Designing a nanobody against a DUF7683 domain

How does a binder grip a surface where greasy side chains lie among charged ones? This site on a DUF7683 domain-containing protein from Enterobacterales mixes leucine, methionine and phenylalanine with lysine, arginine and glutamate. Burying the first kind usually pays, while taking water away from the second has a cost.

Target sequence: MNIIYTIDVYSKETEDLLSEIELPPEKAHEMADILGLKFTDREEFMCGIGVYNLTKKQALQLELLVGRMFFSDDVTLQISGGESRA

Starting nanobody: EVQLVESGGGLVQPGGSLTLSCAASGFSLSDYAMAWYRQAPGKKRELVAGINPEGGTEYMDSVKGRFTISRDNAKNSVYLQMNSLRAEDTAVYYCATMERVGIRNSSPGDNNLWGQGTLVTVSS

A model of the two together, with the target as the first chain:
């Protein structure tokens, strides 16, 4: 079973999903730390369960963790997990 | 012309220190997350440290407490202070903008701009 994590990028104007950005699953502990997840929420996240809206601060820190920029004032961002399709 | 220029690499003994510098020209660094990467022979390029426009930082585990990334927007530059250097820190170090993905790509730094790299060799 392979867990993947994505940043889902939504337009604030249209609410459409613009893109999904894959994150490295081996950094899930660091992601959970950035999200401030503890106890049950953290355990569920480590299993690929849950959807979390990102604050600007959390988004900018996730950018550093993964080495790619995806934040702007024109979008809302969510991090979510799931099973790999491969 | 848009570029990043690294300097400060060299040969150093274990336990020594080096400061790497990265100067941008042709665009302002102020809106970009900036990073130092390194690549040792036979290894994948890896993210060493990053710094965002608001001053937040991130480090790979093996360099935490030894390396410090900083930025000086007035000098349009990013720095990596490397202390307590070890043989495993030997690599070519690259300064880069982080690529913007997911929405627009309209500014020069959004294109994942890289420097040429500077060699750091830690050897007794």

All structures and binding outcomes here are computed, and none comes from an assay. Numbering is sequential along each chain, without an antibody scheme. A script chooses the replacements, always in the nanobody, and each mutant is compared with the parent, the best design so far.

1. T57→L + M98→I + R100→I. In CDR2, T57 grazes target Q61 and L64. In CDR3, M98 rests against target L64, G67 and R68, while R100 covers target M69 and hydrogen-bonds to the target's F71 backbone. The bottom line is much poorer predicted binding. No reliable pose emerges, and the three effects cannot be separated.

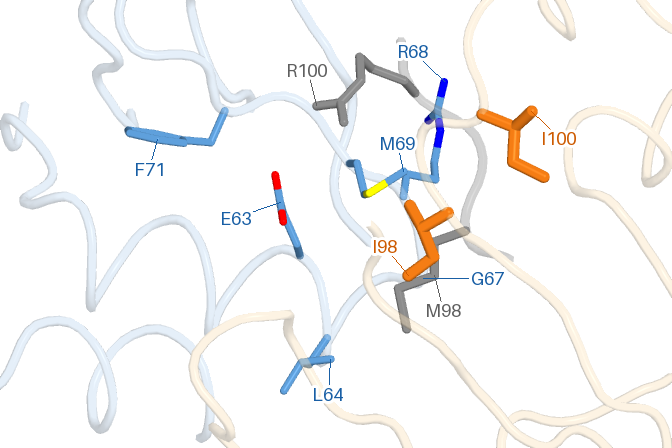
M98→I and R100→I on the parent's pose near target L64, M69 and F71, with old side chains gray, new ones orange and target residues blue. These views use one predicted model apiece and draw its polar contacts as dashes; some don't hold up in repeat predictions, and the text doesn't count them.

2. E99→Q. E99, in CDR3, shares a backbone hydrogen bond with target M69. Applied to the parent, this replacement strongly disfavors modelled binding and leaves the pose uncertain. Glutamine has the same backbone, so that contact does not explain the loss.

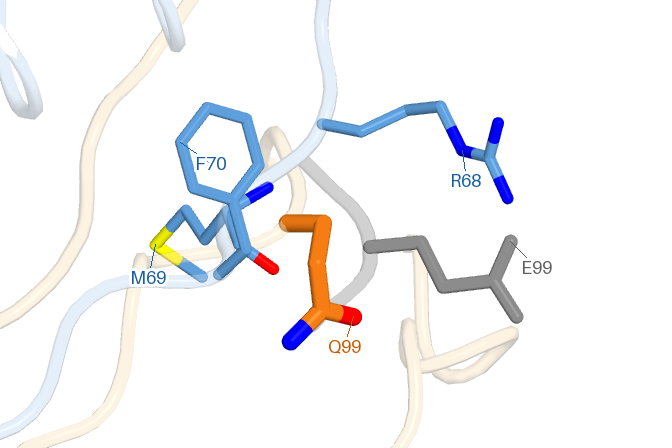
E99→Q on the parent's pose, beside target R68, M69 and F70.

3. N52→M + E58→Y + M98→N + R100→M. In CDR2, N52 and E58 touch target L64, and E58 hydrogen-bonds to target Q61. M98 and R100 cover target L64 and M69, respectively. Following these replacements, predicted binding is sharply reduced, with no dependable pose. A polar asparagine facing target L64 may contribute.

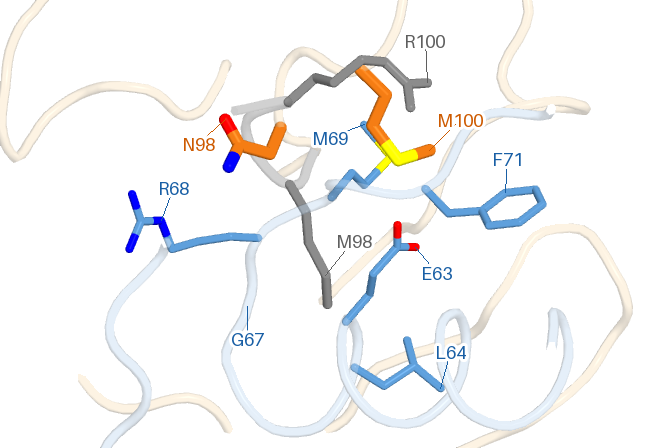
M98→N and R100→M on the parent's pose, near target L64 and M69.

4. E58→L + R100→N + V101→I + R104→Q. E58 and R100 hydrogen-bond to target Q61 and F71, respectively. V101 touches target I21 and R68 and pairs with the target's M69 backbone, while R104 has no lasting contact. This mutant's computed affinity sinks below the parent's. Without a trustworthy pose, the cause stays open.

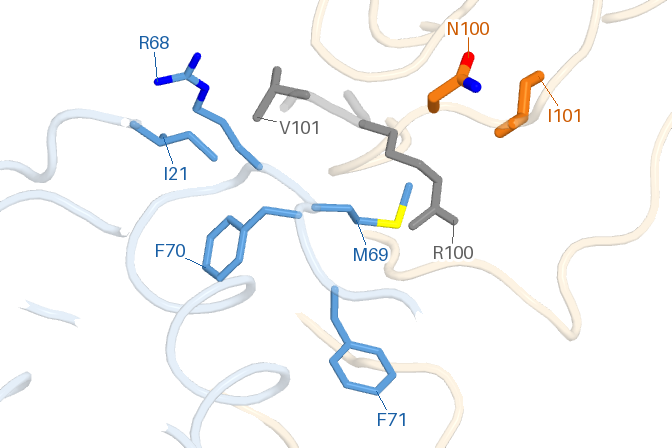
V101→I and R100→N on the parent's pose, near target I21, M69 and F71.

5. M98→S + V101→Q + I103→Y. M98 and V101 supply nonpolar contacts to target L64 and I21, respectively, while I103 brushes target V9, L18, S72 and V75. The predicted call is greatly weakened binding. The pose is unresolved, perhaps because two greasy contact residues become polar.

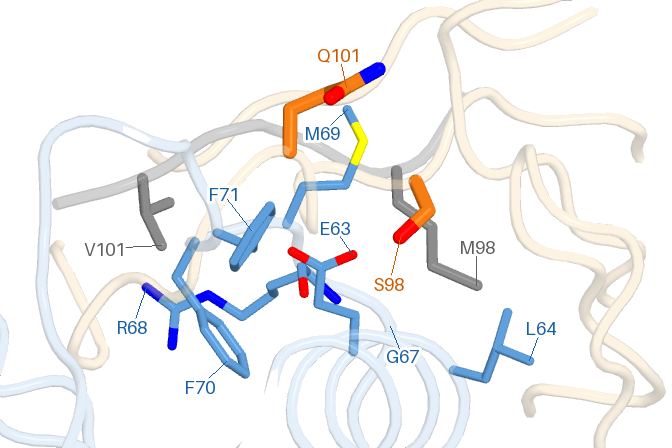
M98→S and V101→Q on the parent's pose, near target L64, R68 and M69.

6. G50→S. This CDR2 glycine just reaches target L64. The upshot is far poorer predicted binding, with no settled pose. There may be no room for a side chain, or the backbone may need glycine's flexibility.

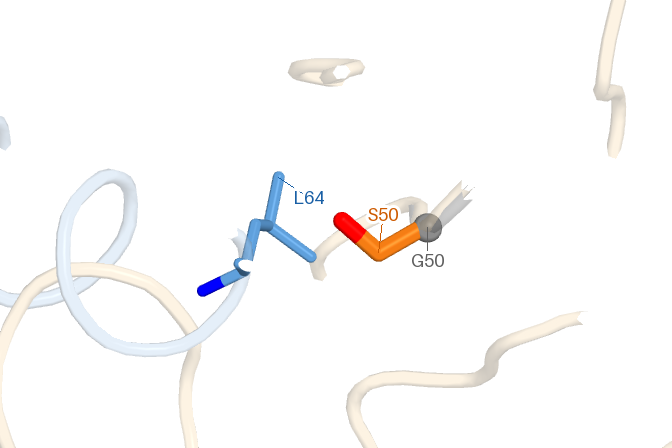
G50→S on the parent's pose, beside target L64.

7. E58→L + E99→Q + G109→D. E58 meets target Q61 and L64, E99 pairs with target M69, and CDR3's G109 has no steady partner. Applied to the parent, the trio favors predicted binding and is carried forward. L58 lies against target L64 and L65, Q99 keeps the backbone bond, and D109 stays free. Nanobody L47, P53 and P108 gain contacts, while Y32, E54 and G102 lose some. Leucine plausibly suits the leucine-rich helix, but L58 and Q99 both appear in earlier losers, so context seems to matter.

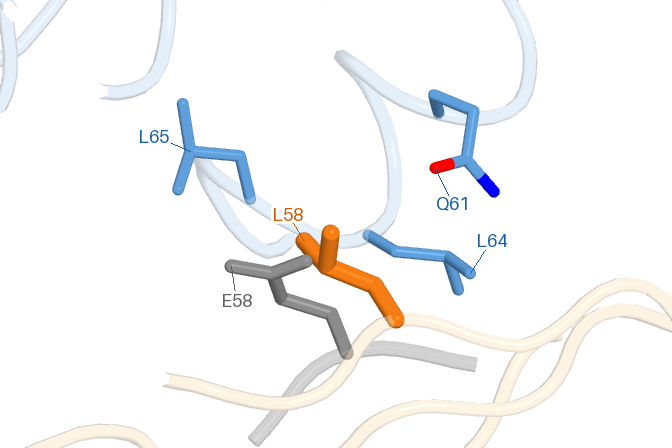
E58→L beside target Q61, L64 and L65.

8. M98→L. M98 now sits against target L64 and G67. Following this replacement, modelled binding is enhanced, and the mutant becomes the parent. L98 touches the same residues, so the gain may reflect a better fit or a less flexible side chain that costs less to immobilize.

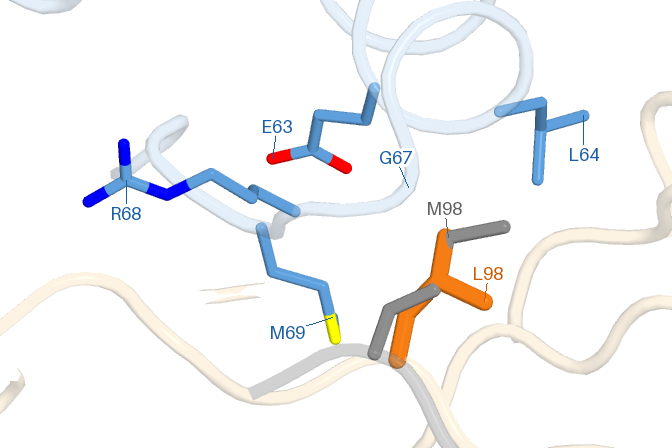
M98→L near target L64, G67 and M69.

9. G56→M + T57→L + R100→K + N112→H. G56 skims target L64, T57's backbone bonds to target Q61, R100 holds target M69 and F71, and N112 grazes target G67. Predicted affinity falls far below the parent's. M56 reaches target K57, L60 and Q61, and H112 bonds to target G67, but L57 loses its hydrogen bond and K100 disengages. Those losses may outweigh the gains.

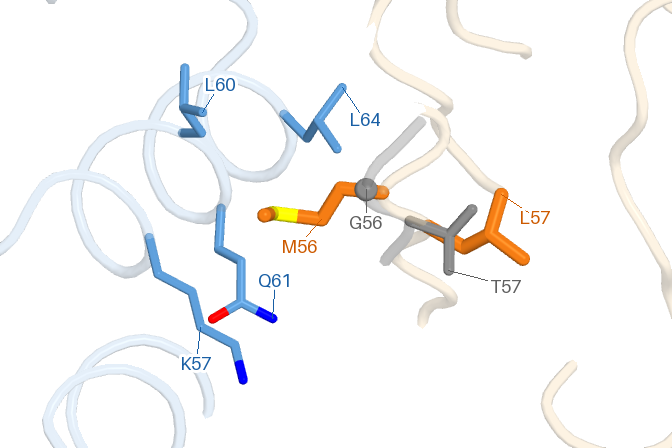
G56→M and T57→L near target K57, L60, Q61 and L64.

10. I51→N + L58→V + L98→V. I51 lightly touches target L64, which both nanobody leucines press against. The computed verdict is much weaker binding, without a reliable pose. Valine may be too short at these positions, and asparagine could disturb CDR2.

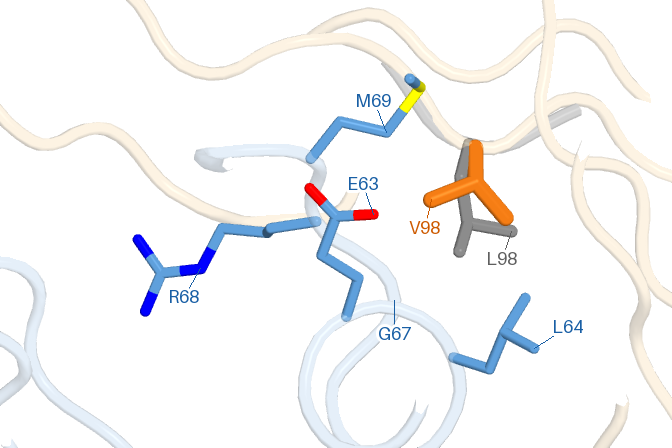
L98→V near target L64, G67 and M69.

11. D31→S + L58→I + L98→E. D31, in CDR1, brushes target M69, L58 covers target L64 and L65, and L98 meets target L64 and G67. The bottom line is far poorer predicted binding. No clear pose forms, and burying a charge at 98 is a plausible culprit.

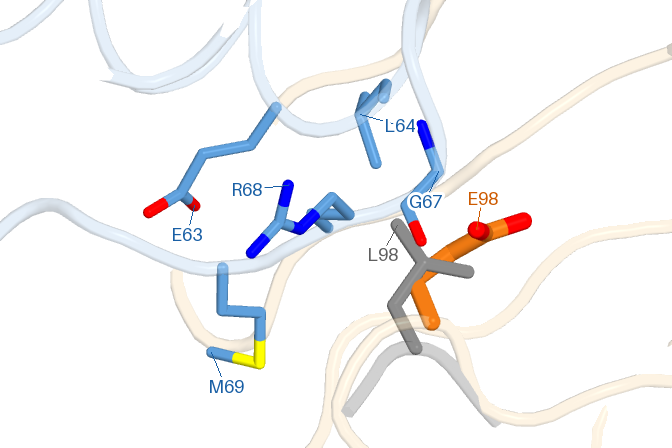
L98→E on the parent's pose, near target E63, L64 and G67.

12. N52→S + G56→I + R100→W + N105→S. N52 skims target L60 and L64, G56 skims target L64, R100 holds target M69 and F71, and N105 has no steady contact. Applied to the parent, this set favors computed binding and is kept. S52 meets target L60, and I56 covers target K57, L60 and Q61. W100 gives up a hydrogen bond to lie across target M69, F70 and F71. Elsewhere, L58 reaches target I34, though nanobody D61 nears the like-charged target D33. Broader nonpolar burial probably helps, but no single replacement can claim the credit.

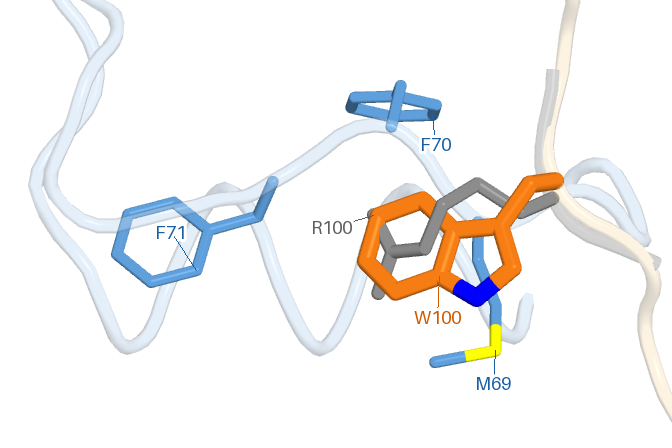
R100→W beside target M69, F70 and F71.

13. S107→G. S107, in CDR3, makes no lasting contact. Following the replacement, predicted binding is essentially unaltered, and the parent stays. G107's backbone hydrogen-bonds to target E22 and R68, a gain perhaps offset by extra loop flexibility.

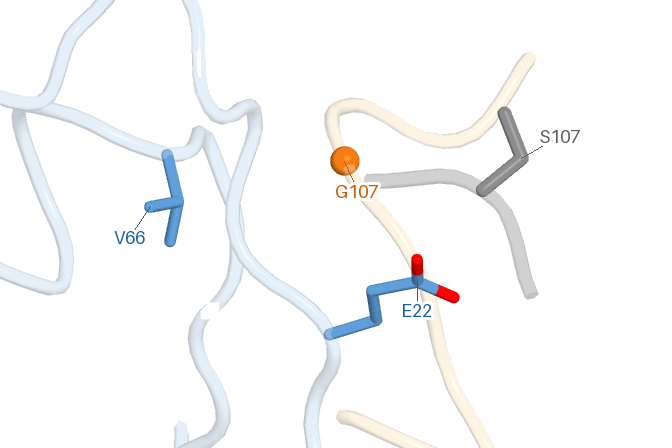
S107→G near target E22 and V66, with the parent laid onto the mutant's pose.

14. R104→D. R104, also in CDR3, has no steady target partner. The mutant's expected affinity stays about level, so the parent is retained. D104 is equally unengaged, which probably explains why reversing the charge matters little.

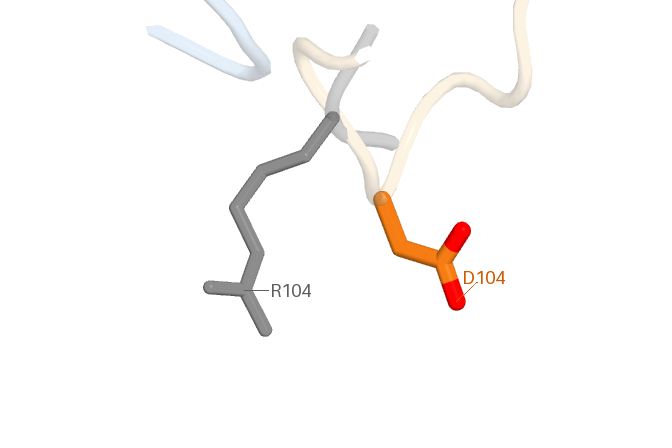
R104→D, with the parent laid onto the mutant's pose and no target residue close enough to draw.

15. A33→I + G50→A + I103→V. A33, in CDR1, rests on target M69, G50 grazes target L64, and I103 grazes target L18. The prediction calls for greatly weakened binding, with no dependable pose. Crowding is plausible, especially as both side chains tried at 50 accompany large losses.

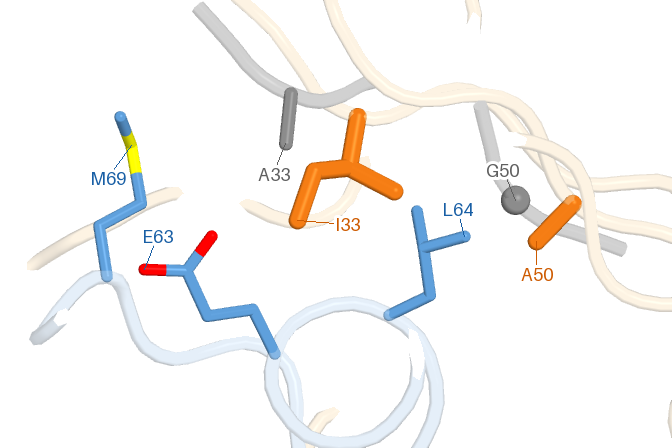
A33→I and G50→A near target E63, L64 and M69.

16. Q99→W. Q99 pairs with target M69 through the backbone. The result is poorer predicted binding. W99 keeps that bond, so the contacts leave the decline unexplained.

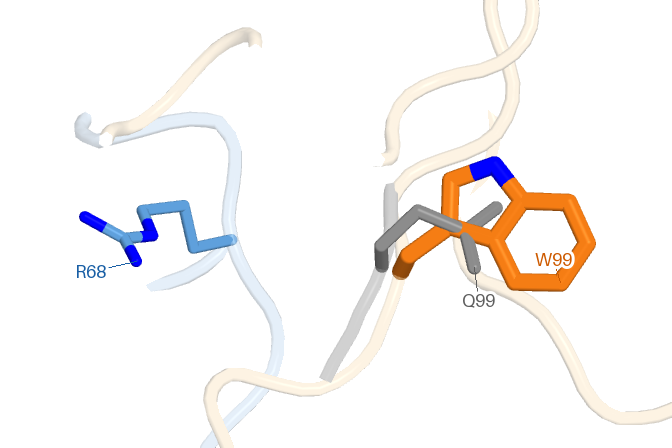
Q99→W beside target R68.

17. V101→M + P108→S + N112→S. V101 nestles among target I21, R68 and F70, P108's backbone bonds to target R68, and N112 brushes target G67. Applied to the parent, these replacements disfavor modelled binding. M101 keeps target F70 and the backbone bond to target M69 but loses its other partners. S108 lets go, while S112 still brushes the target. Compact valine and rigid proline may seat the loop better.

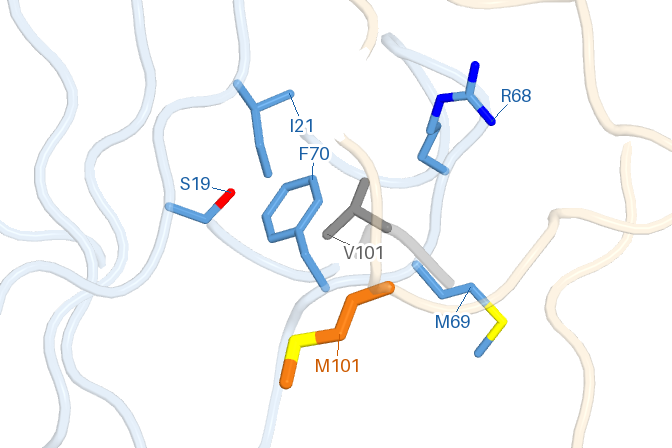
V101→M near target I21, R68, M69 and F70.

18. S52→V + E54→Y + P108→E + N112→V. S52 and E54 lean on target L60, P108 bonds to target R68, and N112 skims target G67. Predicted affinity drops far below the parent's. V52 adds target L64, but Y54 hardly reaches target L60, E108 and V112 have no steady contact, and nanobody P53 leaves target M69. Both loops may be less well seated.

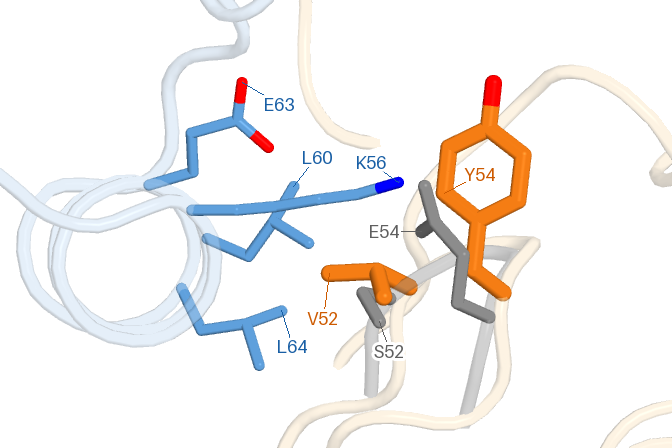
S52→V and E54→Y near target K56, L60 and L64.

The best design is mutant 12, carrying N52→S + G56→I + E58→L + M98→L + E99→Q + R100→W + N105→S + G109→D. Its predicted binding is far better than the starting nanobody's, with moderate confidence in the modelled interface.

Final sequence: EVQLVESGGGLVQPGGSLTLSCAASGFSLSDYAMAWYRQAPGKKRELVAGISPEGITLYMDSVKGRFTISRDNAKNSVYLQMNSLRAEDTAVYYCATLQWVGIRSSSPDDNNLWGQGTLVTVSS

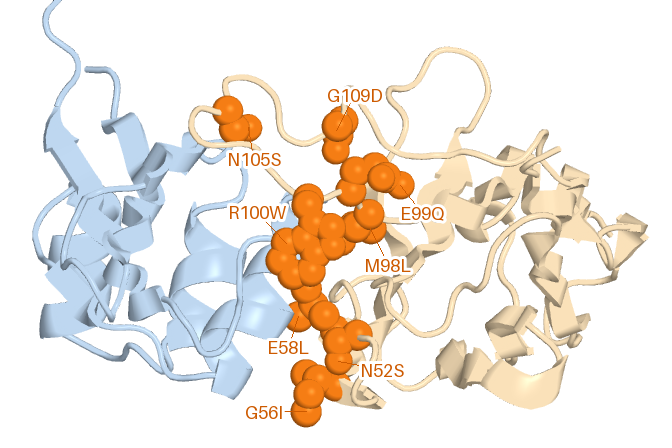
The final complex, with the target pale blue, the nanobody pale orange and side chains that differ from the start as orange spheres.

The predictions favor a binder that covers two nonpolar patches. Against the target helix bearing L60, L64 and L65, they favor leucines at nanobody positions 58 and 98, with serine at 52 and isoleucine at 56. Against target M69, F70 and F71, they favor tryptophan at 100 and compact valine at 101, with the backbones of 99 and 101 bonded to target M69. Only leucine at 98 shows its benefit in isolation.

The predictions argue against replacing glycine at 50 or putting tryptophan at 99. Less certainly, since those replacements come in groups, they also discourage polar, charged or beta-branched side chains at 98 and the loss of proline at 108.